The starting design was a nanobody of 123 residues that sat against a helix and a neighbouring strand of HxsD, a His-Xaa-Ser system protein from Stenotrophomonas.

Target sequence: MESSELAVDRTLYSDEEVVRAAHRLSGMCHVELITRSEALVVVVRAPEGQTLRRDLKSRFYSDLVDEKLRSLVRVETQGLHQELVRAALAQAMPRSVAGS

Starting nanobody: QVQLVESGGGLVQAGGSLRLSCAASGFTYPRKDEGWYRQAPGKEREFVAAIHSDGFMKYYADSVKGRFTISRDNAKNTVYLQMNSLKPEDTAVYYCAVGYGSYPLKPSGRDYWGQGTQVTVSS

Residues are numbered sequentially along each chain, without an antibody numbering scheme. All structures and outcomes here are a model's predictions, plausible but untested by experiment.

The binder's CDR2 and the adjoining framework ran alongside the target's strand, where binder F56, K58, Y60 and D62 made backbone hydrogen bonds with target V31, L33 and T35. Binder D62 and K65 formed salt bridges with target R36 and E32, respectively. The target's helix, including V19, R20 and H23, met side chains from CDR2 and CDR3. Each round was compared with the parent sequence, the best design up to that point.

## Round 1: F56N and Y103N

The binder's F56, in CDR2, had rested against target S26 and H30. Y103, in CDR3, had touched target E16 and V19 and hydrogen-bonded to R20. With asparagine at both positions, predicted affinity increased, and this became the parent sequence.

N56 kept the backbone bond to V31 and added hydrogen bonds to H30 and the S26 backbone, while N103 only grazed the helix. Binder L105 also reached target L33. An amide may suit the polar end of the helix, although neither change was tested alone.

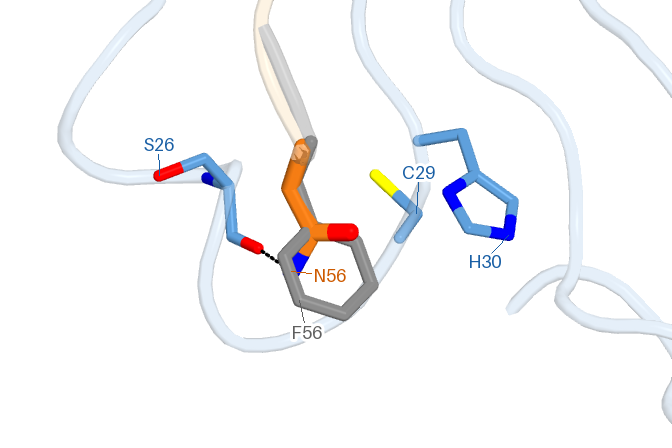
F56N beside target S26, C29 and H30, with the old side chain gray, the new one orange and target residues blue. Throughout, dashed lines are the polar contacts of just the one model drawn; the text follows the consensus of the predictions, so the two can differ.

## Round 2: M57F and Y59R

In CDR2, M57 had contacted target A22, H23 and V31, and Y59 had covered target V19 and L33. The variant came out far behind in the prediction, with no reliable binding pose. A rigid ring may have crowded the space between helix and strand, or arginine's charge may have suited the nonpolar patch poorly.

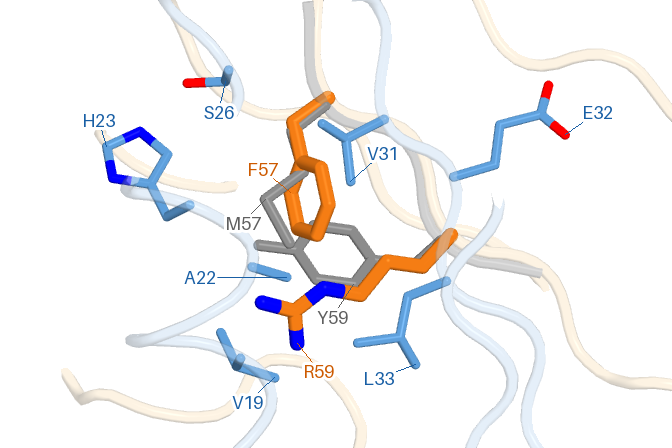
M57F and Y59R overlaid on the parent's pose, near target V19, A22, H23, V31 and L33.

## Round 3: Y59R and L105Q

Y59 shared target V19 and L33 with the binder's L105, in CDR3, which also touched D15, T35 and L40. Replacing both was predicted to be severely damaging, and the model could not place the binder with confidence. Two more polar side chains probably covered this largely hydrophobic surface poorly.

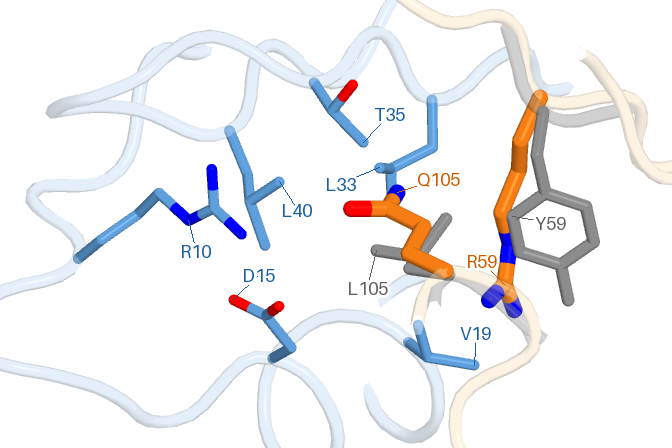
L105Q and Y59R on the parent's pose, with target D15, V19, L33, T35 and L40.

## Round 4: D54F and Y59E

D54, in CDR2, had hydrogen-bonded to target H23 and S26, while Y59 lay on V19 and L33. Predicted affinity decreased sharply, leaving no dependable pose. Phenylalanine could not supply those hydrogen bonds, and glutamate would have brought a charge to nonpolar residues; either could have contributed.

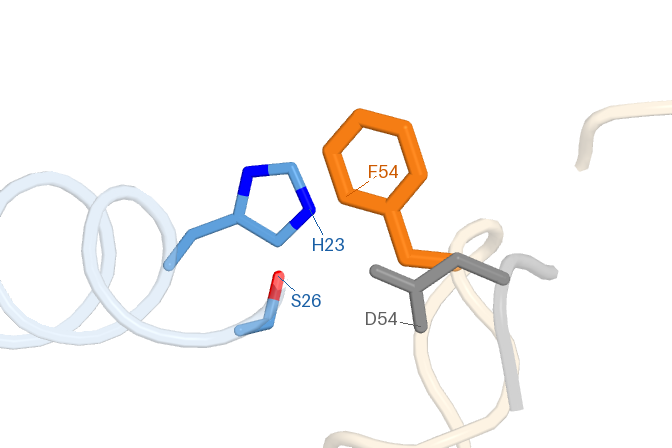
D54F near target H23 and S26, superimposed on the parent's pose.

## Round 5: N56D and Y59R

The binder's N56 had bonded to target S26 and H30, and Y59 had the same nonpolar partners as before. This pair was predicted to diminish binding greatly, and the docking became uncertain. Aspartate lacks the amide that can donate a hydrogen bond to a backbone carbonyl, but the loss of Y59 might alone have explained the result.

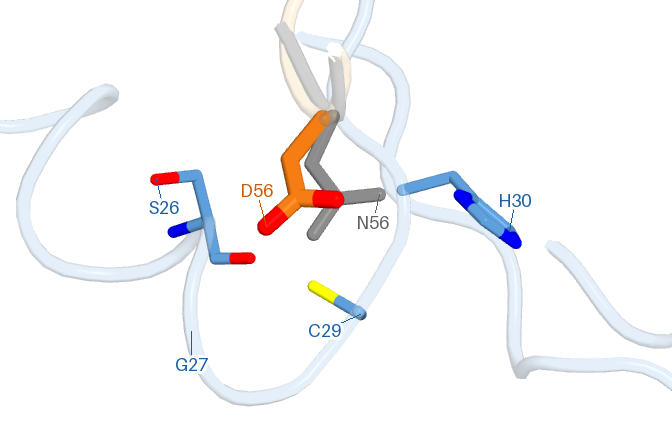
N56D on the parent's pose, beside target S26, G27, C29 and H30.

## Round 6: D54E and S102E

D54 had bonded to target H23 and S26, whereas S102, in CDR3, had no consistent partner. The two glutamates were predicted to boost binding and were carried into a new parent sequence.

E102 formed a salt bridge with target R20. E54 made no lasting contact, and binder L105 no longer touched V19. The new charge pair seemed the likeliest source of the gain, and the bonds from position 54 appeared dispensable in this combination.

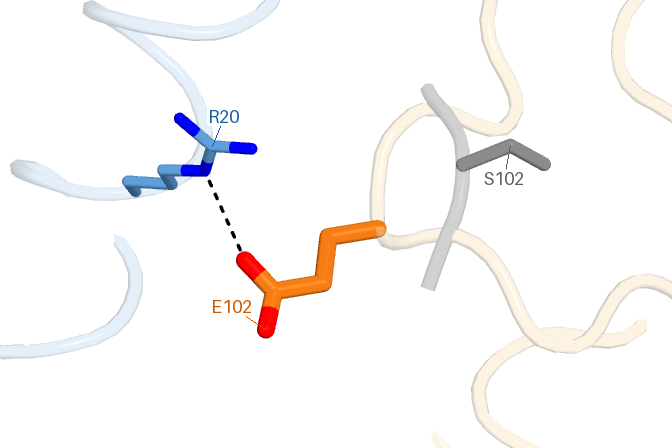
S102E next to target R20.

## Round 7: Y29F and S53K

Neither Y29, in CDR1, nor S53, in CDR2, had held a stable contact with the target. The changes were predicted to be harmless but no real help, so the parent sequence stayed. The new side chains also remained off the interface, which probably explained the neutral result.

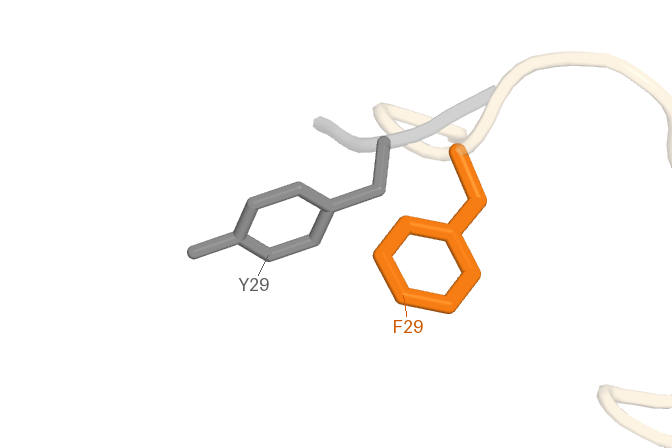
Y29F, with no target residue close enough to be drawn.

## Round 8: N56T and Y59P

N56 now lay against target H30 and paired with the V31 backbone, while Y59 still covered V19 and L33. The prediction put this variant far behind and offered no trustworthy pose. Besides removing the aromatic ring, proline may have distorted the stretch of binder backbone that paired with the target's strand.

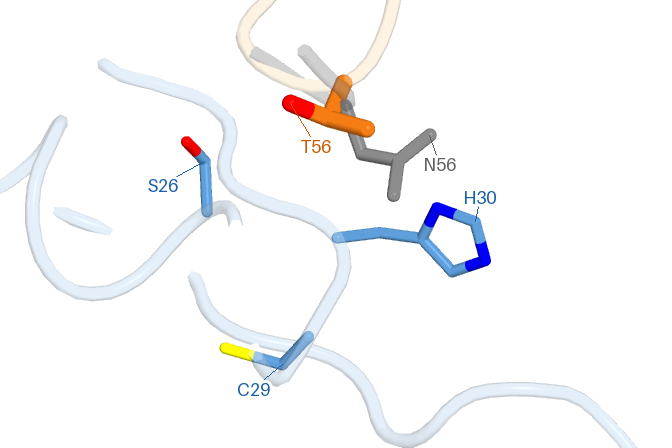
N56T placed on the parent's pose, near target S26, C29 and H30.

## Round 9: Y59R and L105T

Y59 had touched target V19 and L33, and L105 had touched D15, L33, T35 and L40. A steep fall in predicted affinity followed, and the binder found no well-defined position. As in round 3, the likely cost was lost hydrophobic coverage around L33.

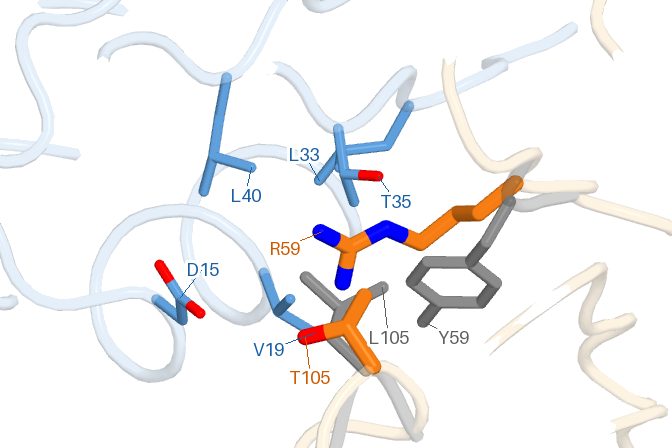
L105T and Y59R on the parent's pose, facing target D15, V19, L33, T35 and L40.

## Round 10: N103K and K106F

In CDR3, N103 had by now hydrogen-bonded to target E16, and K106 only brushed D15. These changes were predicted to be very harmful, with no convincing pose. The contacts did not readily explain this, since lysine might have been expected to suit the acidic E16.

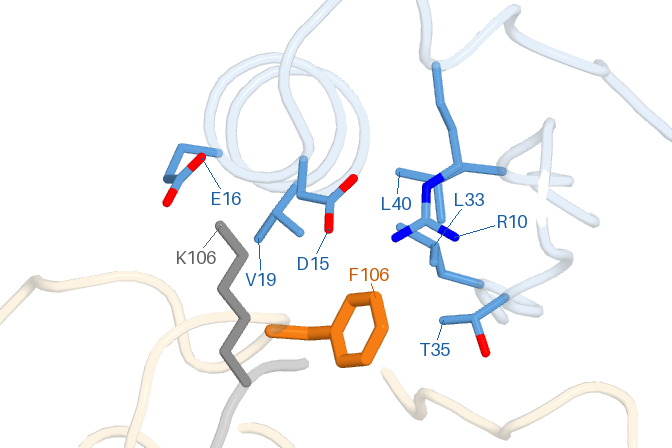
K106F overlaid on the parent's pose, with target residues including R10, D15 and E16.

## Round 11: Y59F and L105E

Y59 had lain over target V19 and L33, and L105 between the acidic D15 and the nonpolar L33 and L40. Predicted binding weakened drastically, and the pose was unresolved. Glutamate beside D15 was the more obvious suspect, because phenylalanine kept the ring at 59, but a role for the tyrosine hydroxyl could not be excluded.

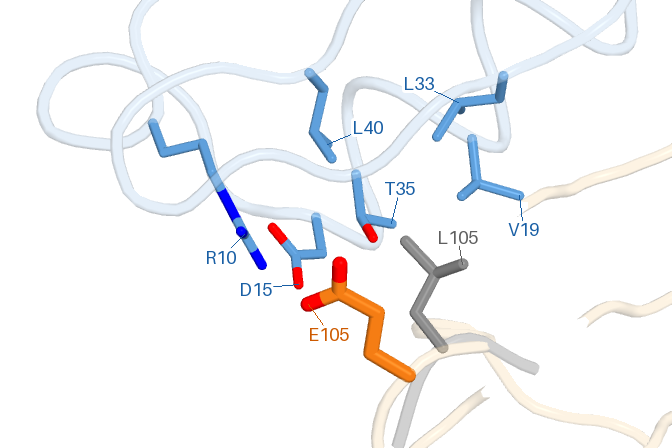
L105E on the parent's pose, among target D15, V19, L33, T35 and L40.

## Round 12: H52Q and Y59G

H52, in CDR2, had both pressed against and hydrogen-bonded to target H23, while Y59 covered V19 and L33. The variant came out far behind in the prediction.

Q52 retained the hydrogen bond but lost the packing. G59 scarcely reached L33, and binder L105 lost that residue too. The result suggested that close side-chain packing mattered and that preserving a hydrogen bond was not enough.

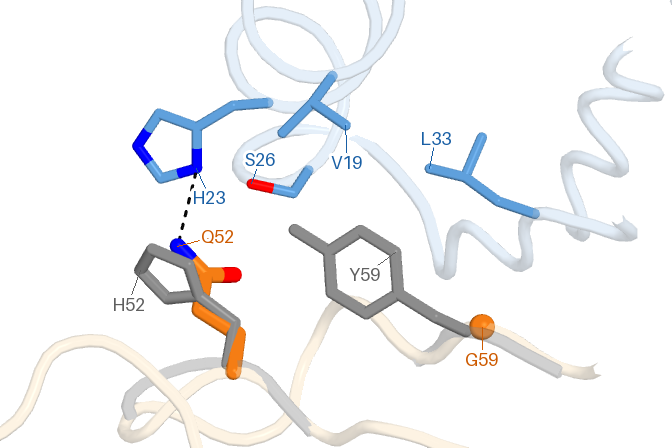
H52Q and Y59G with target V19, H23, S26 and L33.

## Round 13: Y59T and K106G

Y59 had contacted target V19 and L33, whereas K106 had only skimmed D15. The pair was predicted to be highly damaging, and no clear pose emerged. Threonine was probably too short to replace the ring, and glycine may have loosened CDR3.

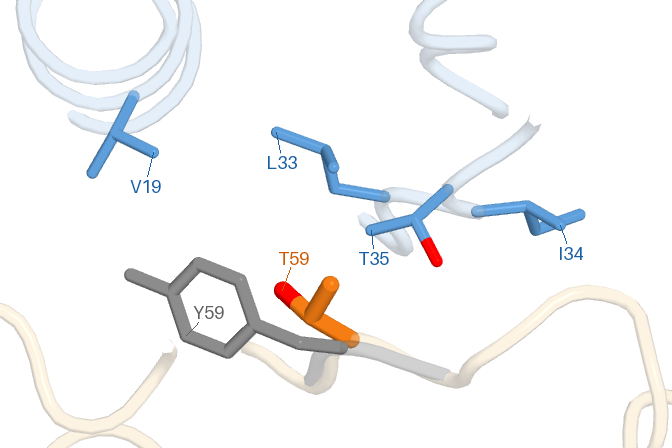
Y59T superimposed on the parent's pose, near target V19, L33, I34 and T35.

## Round 14: E102M and N103I

The binder's E102 had paired with target R20, and N103 with E16. With both made hydrophobic, predicted affinity decreased greatly and the binder's placement became unreliable. Neither replacement could form a salt bridge or side-chain hydrogen bond, a probable handicap on this charged part of the helix.

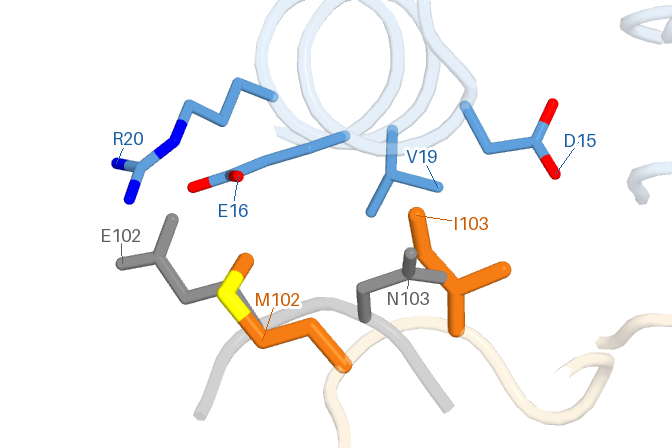
N103I and E102M beside target D15, E16, V19 and R20.

## Round 15: N56Y and N103T

N56 had touched target H30, and N103 had hydrogen-bonded to E16. The prediction favored the parent sequence over this variant.

Y56 kept the backbone bond to V31 but leaned on S26 instead of H30. T103 touched E16 without a hydrogen bond, and binder L105 lost target L33. These small losses may have added up.

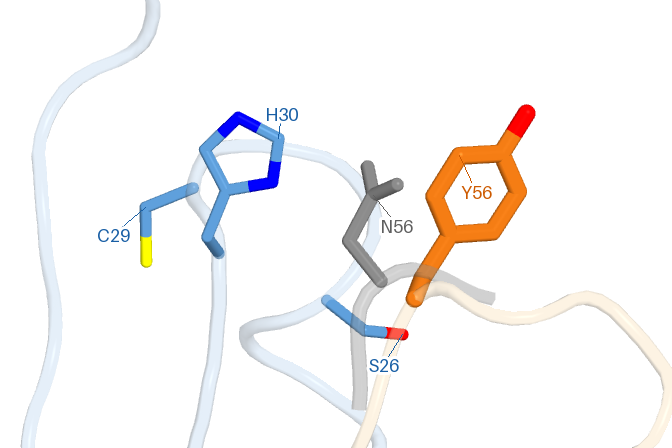
N56Y near target S26, C29 and H30.

## Round 16: N56L and Y59R

N56 had sat against target H30, and Y59 against V19 and L33. Binding was predicted to diminish markedly, with no credible pose. Leucine gave up the amide, but arginine at 59 had now fared badly with every partner change, making it the stronger suspect.

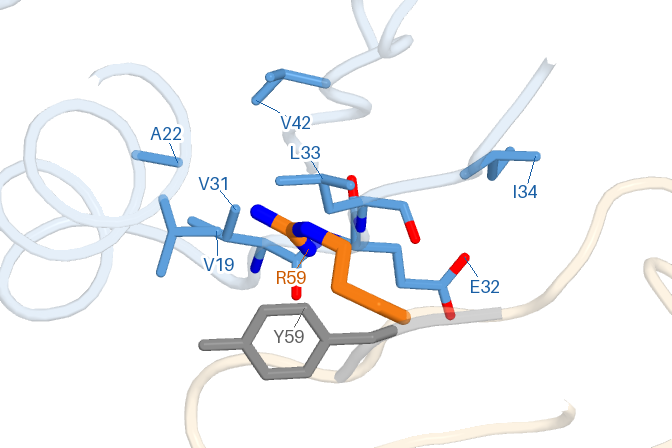
Y59R on the parent's pose, with target residues including V19, V31, L33 and I34.

## Round 17: K58T and E102I

K58, in CDR2, had bonded through its backbone to target V31 and L33, and E102 had formed the bridge to R20. This variant fell far behind in the prediction and could not be docked confidently. Threonine could in principle have kept the backbone bonds, so placing a hydrophobic group where the bridge had been was the simpler explanation.

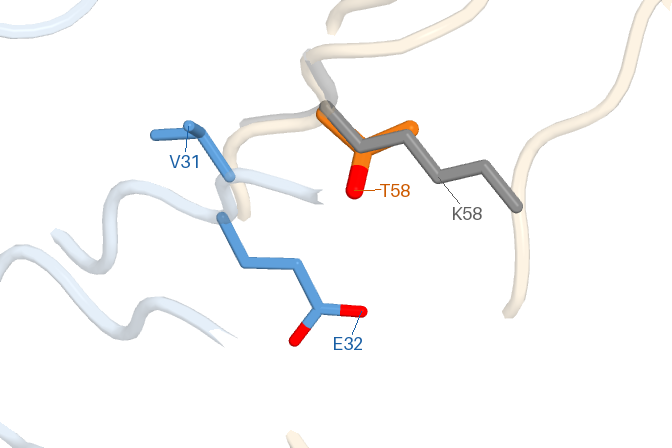
K58T overlaid on the parent's pose, beside target V31 and E32.

## Round 18: N56D and L105T

N56 had contacted target H30, and L105 had reached D15, L33, T35 and L40. The combination was predicted to be strongly harmful, and its pose was indeterminate. Because Y59 was intact, at least one of these changes appeared costly in its own right, so Y59R could not safely take all the blame in rounds 5 and 9.

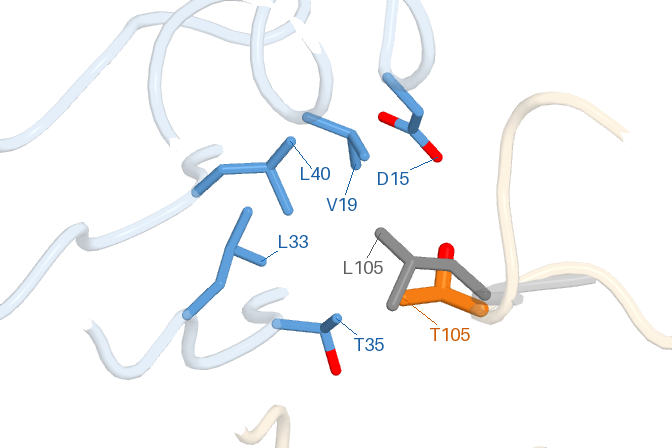
L105T on the parent's pose, near target D15, V19, L33, T35 and L40.

## Round 19: M57L and L105F

M57 now touched target V19, A22, H23 and V31, while L105 touched D15, L33, T35 and L40. The two changes were predicted to be advantageous and were kept.

L57 retained all its partners except V19, and F105 kept those of L105. Nearby, binder E102 packed against R20, and N103 gained packing and a hydrogen bond with D15. The larger ring may have filled the hydrophobic patch better and settled CDR3, although its share could not be separated from that of M57L.

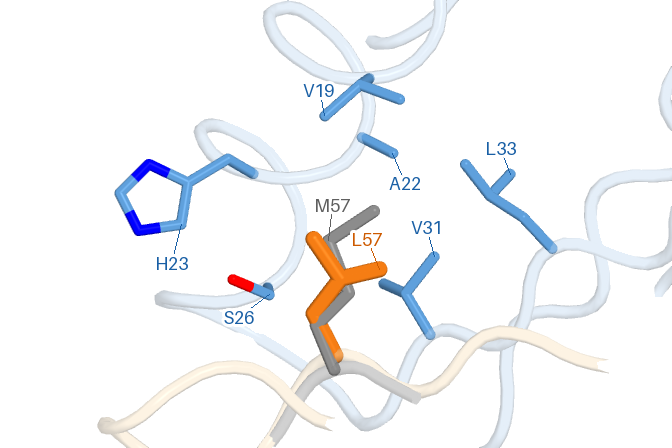
M57L among target V19, A22, H23, S26, V31 and L33.

## What the target wants

The best design overall came from round 19 and carried D54E, F56N, M57L, S102E, Y103N and L105F. It came out far ahead of the start in the prediction, with a confidently modelled interface.

Final nanobody: QVQLVESGGGLVQAGGSLRLSCAASGFTYPRKDEGWYRQAPGKEREFVAAIHSEGNLKYYADSVKGRFTISRDNAKNTVYLQMNSLKPEDTAVYYCAVGYGENPFKPSGRDYWGQGTQVTVSS

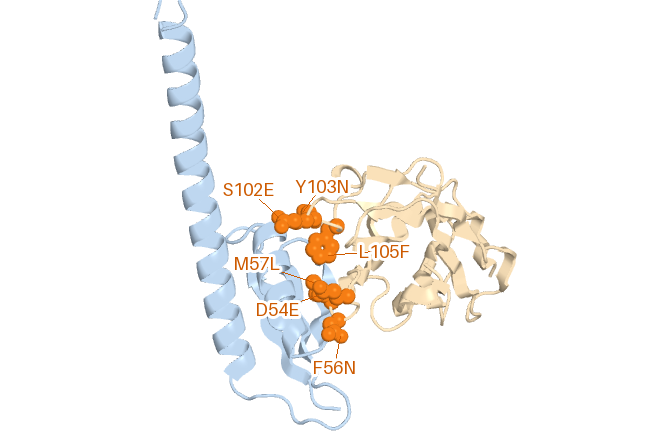
The final complex, with the target pale blue, the binder pale orange and the side chains that differ from the start as orange spheres.

The predictions favored a binder that paired its backbone with the target's strand through positions 56, 58, 60 and 62, flanked by the D62 and K65 salt bridges, which were never varied. They favored hydrophobic side chains at the centre: leucine at 57 against target A22 and V31, tyrosine at 59 over V19 and L33, and phenylalanine at 105 against L33 and L40. Around this core they favored polar partners: H52 for target H23, N56 for S26 and H30, E102 for R20, and N103 for D15 and E16.

The predictions argued against replacing Y59, putting polar or charged residues at 105, or making 102 and 103 hydrophobic. Since changes always came in pairs, these preferences remain inferences, best supported where the same pattern recurred with different partners.